Nanobody variants against the bacteriophage lambda side tail fibre

The target is the repeat-2 region of Stf, the side tail fibre protein of bacteriophage lambda.

Target sequence: MALTLKAITTRLGYQQITSLSSATSLTVPQTDLNGLACKPSIAIITAESQAVRWRDDGIAPTASVGMPLASGGTLQYDGDLTKIQFIEQTASAKINISYYA

Starting nanobody sequence: QVQLQESGGGLVQAGGSLRLSCTTSGFTSITLRNSWFRQAPGEEREFVGAIEESNGNTDYADSVKGRFTISRDNAKNTFYLQMNSLKTEDTAVYYCAKLVEEENILGRRSVHYWGQGTQVTVSS

This is the structural model for those sequences.
């Protein structure tokens, strides 16, 4: 589903993960930037340095199995943020995540 | 160890003023936002106001707009809530919070830290 909805306007924060040598879950914020309880509904996720792979079906990705996200690539993810995991395809990958509701 | 400590609470008559202070210590991370919340007995914690560190922009709950003002003194590691024209419904425990960007060898993320609260009681 393309995200262009005005209802997604609340910023919940930013995370960078730089240790991706094993399948890694997100640290999903529980509040907006002011501290009010709030769950994110979508994340914008960008890989840098090296490509990663991800899965969100309960099975951990490996360096060769999972949905690829190339270095410089962007994933708009509106599924279950508590289930998605990332792993680097090659050492020293990073991902950046911005959370919205 | 990071700490936030509220002070300046107390008893005040309706129409009066109080200034709350939030003194912070131990923070080495970049501050993104400072905020105030309040909680009356039996109610959920409610947003009062916030100031964004990078640009000084403020945001306030509708119930306090025009009466409350947030300010800061970064040299003293302190931010303030000036409460004017107080009403009995402003009676609550007031909490300060600080949003920082934490960084370690595993990565970085936005994290909130909270104070312990200070009581404000507005009598009629």
């Amino acid at each position: 589903m393309a995200l262009t909805l005005k209802a997604i306007t609340t910023r919940l924060g930013y995370q960078q993960i730089t240790s991706l040598s094993s399948a890694t879950s997100l640290t999903v914020p529980q509040t907006d930037l002011n501290g009010l309880a709030c769950k994110p509904s979508i994340a914008i996720i960008t890989a840098e340095s090296q490509a990663v792979r991800w899965r969100d079906d309960g099975i951990a990705p490996t360096a060769s199995v999972g949905m690829p996200l190339a270095s410089g690539g962007t994933l708009q993810y509106d599924g279950d943020l508590t289930k998605i995991q990332f792993i680097e395809q090659t050492a020293s990958a990073k991902i950046n995540i911005s959370y919205y509701a | 160890q990071v700490q936030l400590q509220e002070s300046g609470g107390g008893l005040v008559q309706a129409g009066g003023s109080l200034r709350l202070s939030c003194t912070t210590s131990g923070f080495t991370s970049i501050t993104l936002r400072n905020s105030w919340f309040r909680q009356a007995p039996g109610e959920e914690r409610e947003f009062v106001g916030a100031i964004e560190e990078s640009n000084g922009n403020t945001d306030y709950a509708d119930s306090v707009k025009g009466r409350f003002t947030i300010s800061r003194d970064n040299a003293k590691n302190t931010f303030y809530l000036q409460m004017n024209s107080l009403k009995t419904e402003d009676t609550a425990v007031y909490y300060c919070a600080k949003l920082v960007e934490e960084e370690n060898i595993l990565g970085r993320r936005s994290v909130h830290y909270w104070g312990q609260g200070t009581q404000v009681t507005v009598s009629s």

The site comprises a target strand, G13 to I17, the adjoining loop residues T18 and S19, and a loop from T31 to L36. Numbering is sequential along each chain and follows no antibody scheme. All structures and effects on binding described here are computed predictions, not measurements. Each variant is compared with the parent sequence, the best design up to that point.

1. Q: What does R109I, in CDR3, do to binding? A: It is predicted to be neutral, so the parent sequence stays. Arginine lies against target Q15 and T27, whereas isoleucine reaches only T27. Nearby, a backbone hydrogen bond to target S19 appears, while one to T18 and some packing against Y14 are lost, changes that may offset each other.

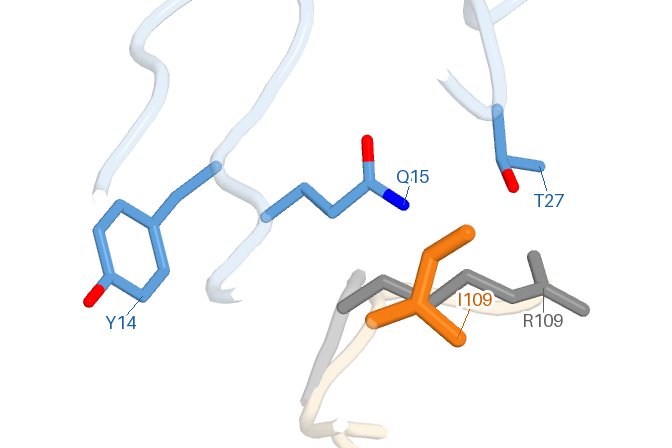
R109I is shown near target Y14, Q15 and T27, with the old side chain gray, the new one orange and target residues blue. Only one of the repeated predictions is pictured each time, with dashes for its possible hydrogen bonds; a bond that most other predictions lack is treated as absent in the text.

2. Q: How does S35K, in CDR1, fare? A: It is predicted to destabilize the complex severely. Serine hydrogen-bonds to the backbone of target N34, but with lysine the nanobody cannot be placed reliably. The long, charged side chain probably does not fit so close to the loop.

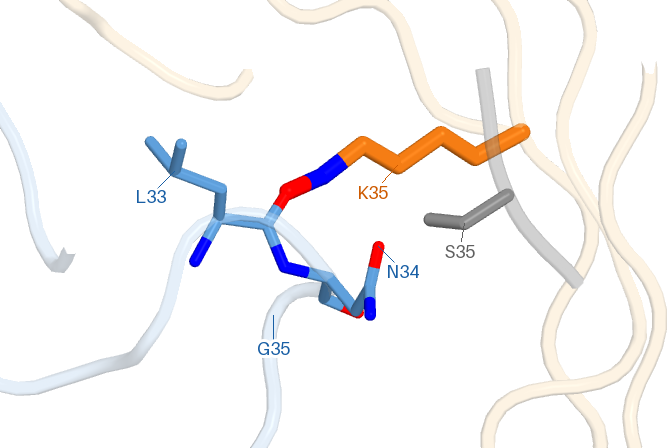
S35K is shown beside target L33, N34 and G35.

3. Q: What follows from L99Y, in CDR3? A: The calculation strongly disfavors it. Leucine makes a hydrophobic contact with target L33, and the tyrosine variant has no dependable bound structure. A bulkier ring with a polar tip may suit this spot poorly.

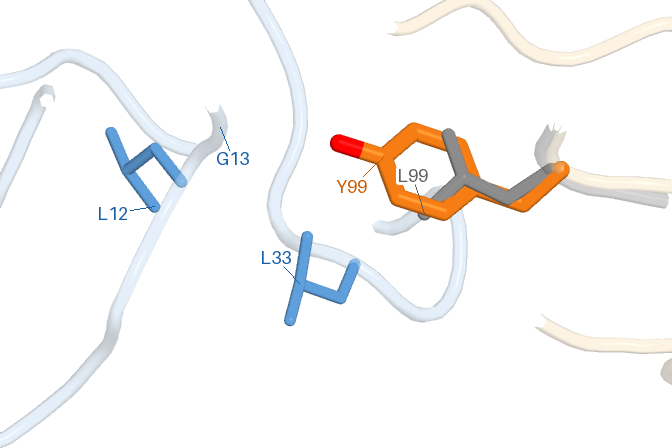
L99Y is shown with target L12, G13 and L33.

4. Q: What is the effect of R108N/S110W, both in CDR3? A: The variant is predicted to bind far worse. In the parent sequence, R108 rests against target Y14 and Q16, and the backbones of R108 and S110 pair with Q16 and Y14, respectively. No trustworthy arrangement emerges for the variant. Lost packing at 108 or crowding at 110 could be responsible.

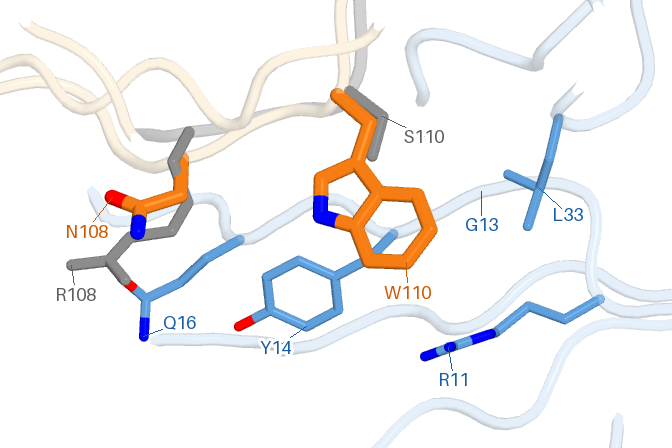
R108N/S110W is shown with target R11, G13, Y14, Q16 and L33.

5. Q: How does R108I/H112F, also in CDR3, compare? A: It is predicted to impair binding greatly. Binder H112 nestles against the target loop, hydrogen-bonding to T31 and the backbone of L33 and G35. A phenylalanine ring cannot make such bonds, but the variant's placement is uncertain, and this pair alone cannot separate that loss from the change beside target Y14 and Q16.

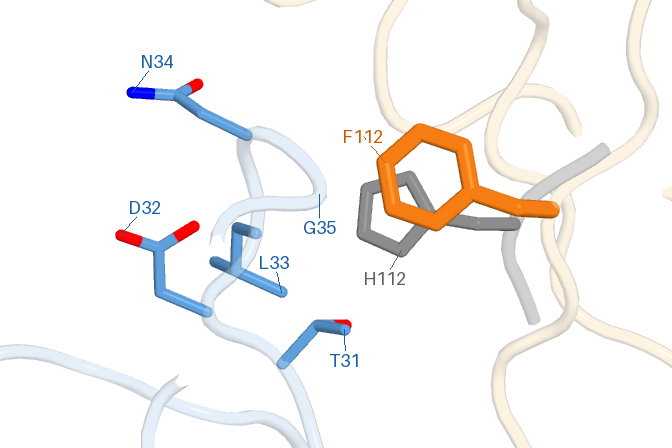
H112F is shown against target T31 to G35.

6. Q: What happens with S110Q, in CDR3? A: It is predicted to improve binding and enters the parent sequence. Glutamine keeps a hydrogen bond to the backbone of target Y14 and adds packing against G13 and Y14. Its longer reach seems to outweigh the loss of serine's backbone pairing with Y14 and of binder R109's contact with target Q15.

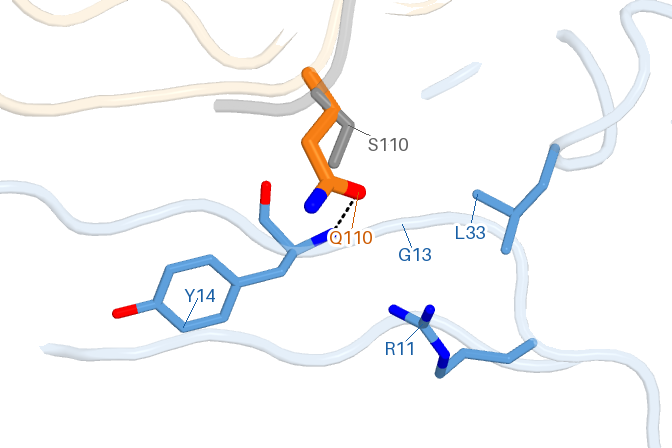
S110Q is shown with target R11, G13, Y14 and L33.

7. Q: What does G107N/H112Y, in CDR3, do? A: It is predicted to be highly deleterious. Binder G107 only grazes target Q16 and T18, while H112 bonds to the loop around target L33. The variant yields no reliable complex. Either enlargement could disturb the fit, and replacing glycine may also restrict the backbone.

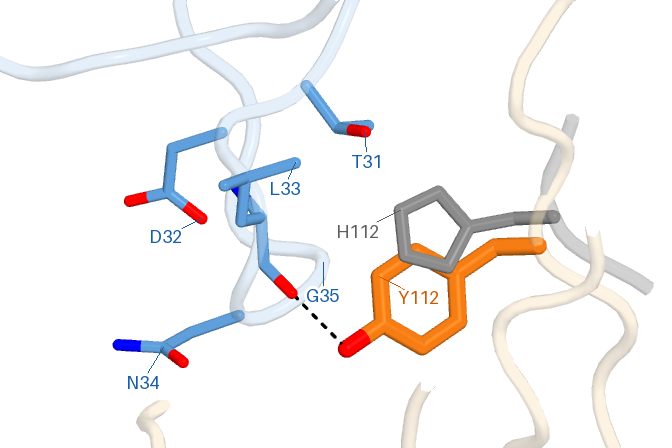
H112Y is shown beside target T31 to G35.

8. Q: How does L106K, in CDR3, fare? A: The calculation favors it, and it is carried forward. Lysine retains leucine's backbone pairing with target T18, shows further backbone hydrogen bonding to that residue and leans against S19. A flexible side chain with a charged tip may suit this polar patch better than leucine does.

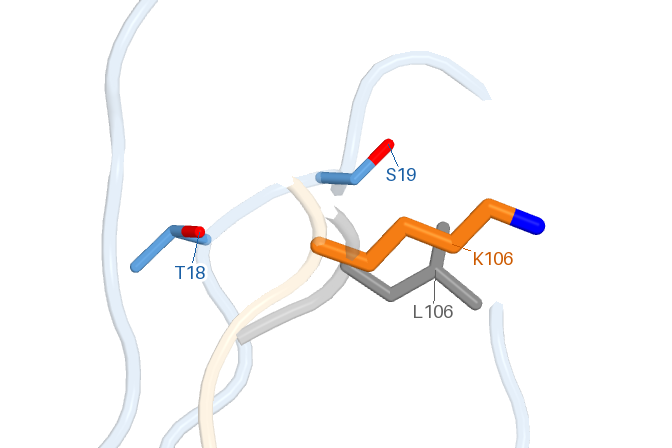
L106K is shown next to target T18 and S19.

9. Q: What is the effect of I105S/R108I, in CDR3? A: The pair is predicted to stabilize the complex, and both substitutions join the parent sequence. The contacts do not explain why: binder residue 105 still bonds through its backbone to target T18, and 108 still lies against Y14 and pairs with Q16. Neither substitution can be credited alone, though the tolerance of I108 here points to H112F as the likelier problem in variant 5.

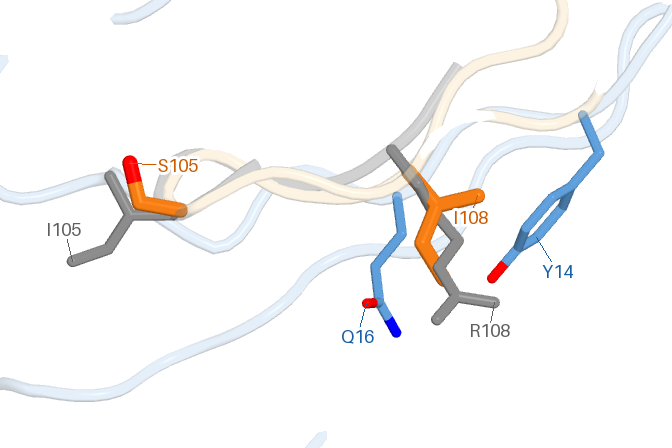
I105S/R108I is shown with target Y14 and Q16.

10. Q: What follows from I108Y, in CDR3? A: This variant is predicted to bind much worse. Tyrosine keeps the packing and backbone pairing with target Q16 but loses isoleucine's contact with Y14, and binder S105 loses its bond to target T18. The ring may shift CDR3 along the strand.

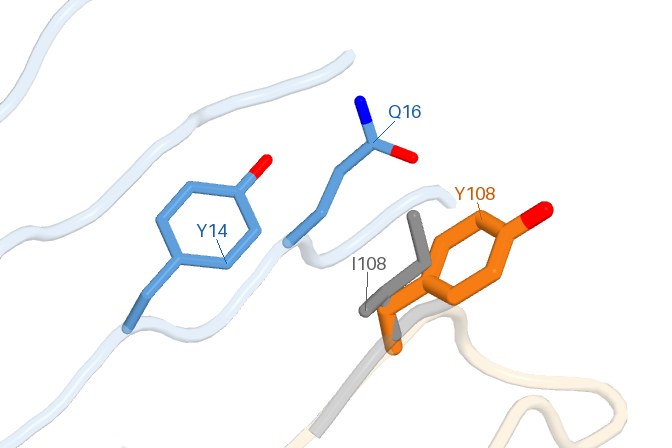
I108Y is shown beside target Y14 and Q16.

11. Q: How does E101L/K106L, in CDR3, compare? A: It is strongly disfavored by the calculation. Binder E101 only brushes target Y14, and L101 makes no consistent contact. L106 trades lysine's packing against target S19 for a backbone hydrogen bond, while binder S105 loses its bond to T18 and I108 its packing against Y14. Undoing variant 8 plausibly contributes, but E101L may matter too.

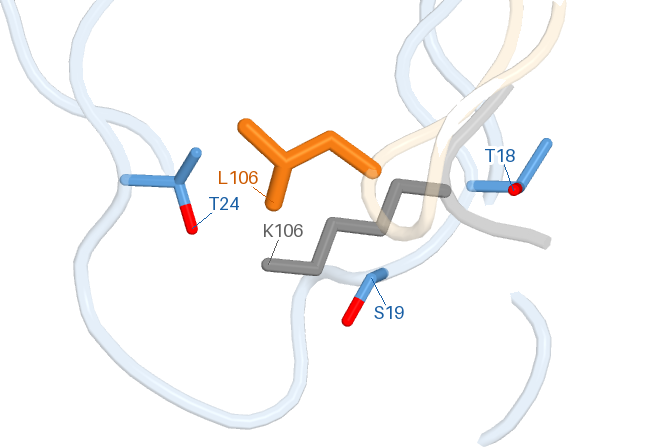
K106L is shown with target T18, S19 and T24.

12. Q: What happens with S35I/H112Y, spanning CDR1 and CDR3? A: The pair is predicted to destabilize the complex greatly. Isoleucine touches target N34 without serine's hydrogen bond. Tyrosine bonds to the backbone of target D32, L33 and G35, but lacks histidine's bond to T31 and its packing against L33 and N34. Contact with target L36 passes from binder F37 to F47, and binder D59 gains a bond to N34, suggesting that the loop sits differently and less favorably.

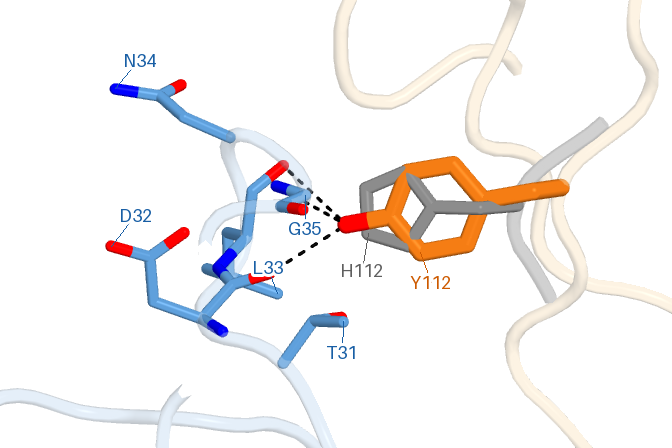
H112Y is shown with target T31, D32, L33, N34 and G35.

13. Q: What does R33L, in the binder's CDR1, do? A: It is predicted to impair binding severely. Arginine contacts target L33 and N34 and hydrogen-bonds to N34, whereas the new leucine meets only target L33. A long, polar side chain seems necessary to engage the asparagine from here.

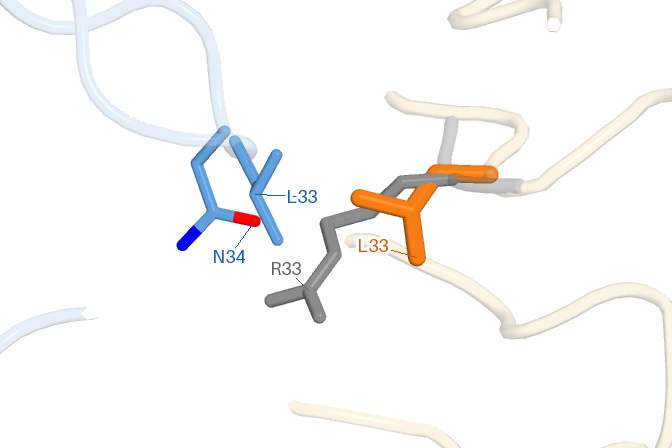
Binder substitution R33L is shown beside target L33 and N34.

14. Q: How does L99Y, in CDR3, fare in the current parent sequence? A: Again, it is predicted to be highly deleterious. This time tyrosine is modelled against target L33, just as leucine is, so the contacts leave the penalty unexplained. The same outcome in two backgrounds suggests a poor shape match.

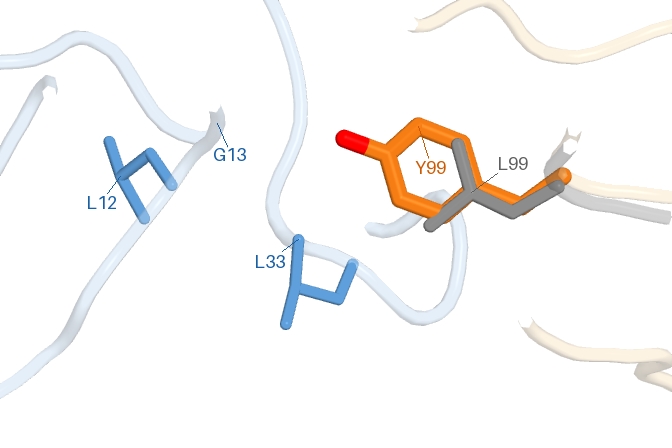
L99Y is shown near target L12, G13 and L33.

15. Q: What is the effect of I108G, in CDR3? A: The variant is predicted to bind far worse. Glycine removes the side chain that lies against target Y14 and Q16, and no convincing bound structure remains. Lost packing and a more flexible loop are both plausible causes.

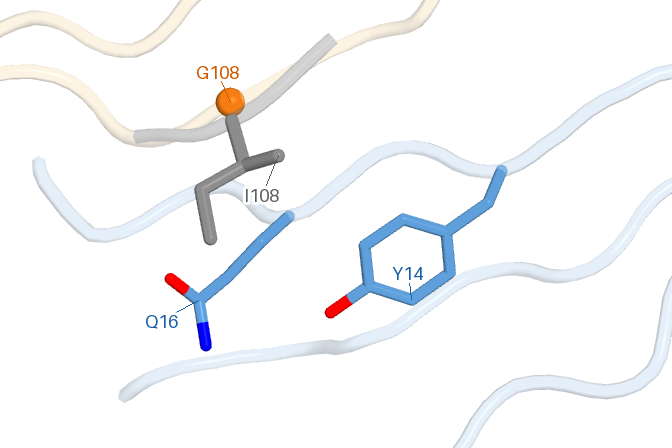
I108G is shown with target Y14 and Q16.

16. Q: What follows from S105D, in CDR3? A: It is predicted to be neutral, and the parent sequence keeps serine. The backbone hydrogen bond to target T18 gives way to a glancing contact, which suggests that this particular bond contributes little.

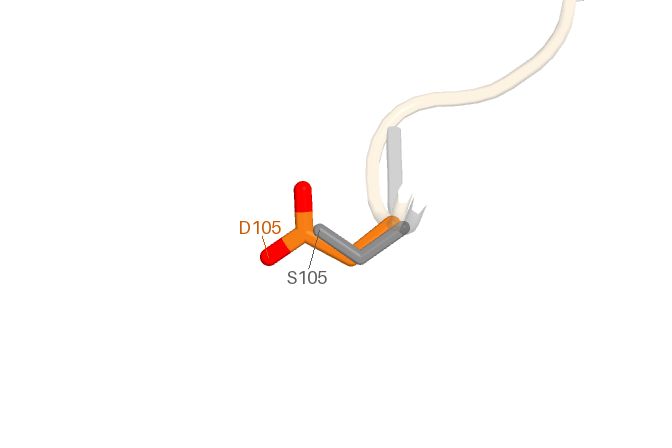
S105D is shown with no target residue close enough to be drawn.

The best design overall carries I105S/L106K/R108I/Q110 in CDR3, the last arising from S110Q. It is predicted to bind far better than the starting nanobody, with a confidently modelled interface.

Final sequence: QVQLQESGGGLVQAGGSLRLSCTTSGFTSITLRNSWFRQAPGEEREFVGAIEESNGNTDYADSVKGRFTISRDNAKNTFYLQMNSLKTEDTAVYYCAKLVEEENSKGIRQVHYWGQGTQVTVSS

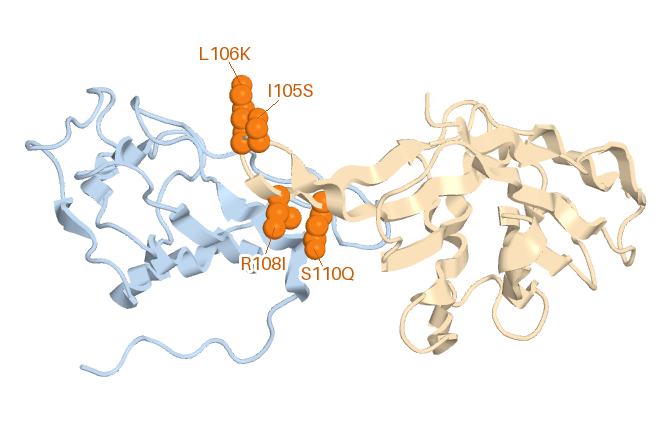
The final complex is shown with the target pale blue, the binder pale orange and the side chains that differ from the start as orange spheres.

At the target's T31 to L36 loop, the predictions favor closely fitted polar groups on the binder: a long hydrogen-bonding R33 and a small S35 for target N34, and H112 for T31 and the loop backbone. Aliphatic binder L99 meets target L33. Binder F37, F47, A50 and W114 also line this loop, although no variant tests them.

Along the target's G13 to S19 stretch, the predictions favor CDR3 backbone pairing with Q16 and T18, supported by side-chain packing. That means flexible, polar K106 beside target S19, a residue such as I108 that reaches both Y14 and Q16, and Q110 to touch and hydrogen-bond to Y14. Binder positions 105 and 109 appear more tolerant.

The calculation argues against leucine at binder position 33, lysine at 35, tyrosine at 99, and glycine or tyrosine at 108. Phenylalanine or tyrosine at 112, isoleucine at 35 and tryptophan at 110 also look best avoided, though that evidence comes only from paired substitutions.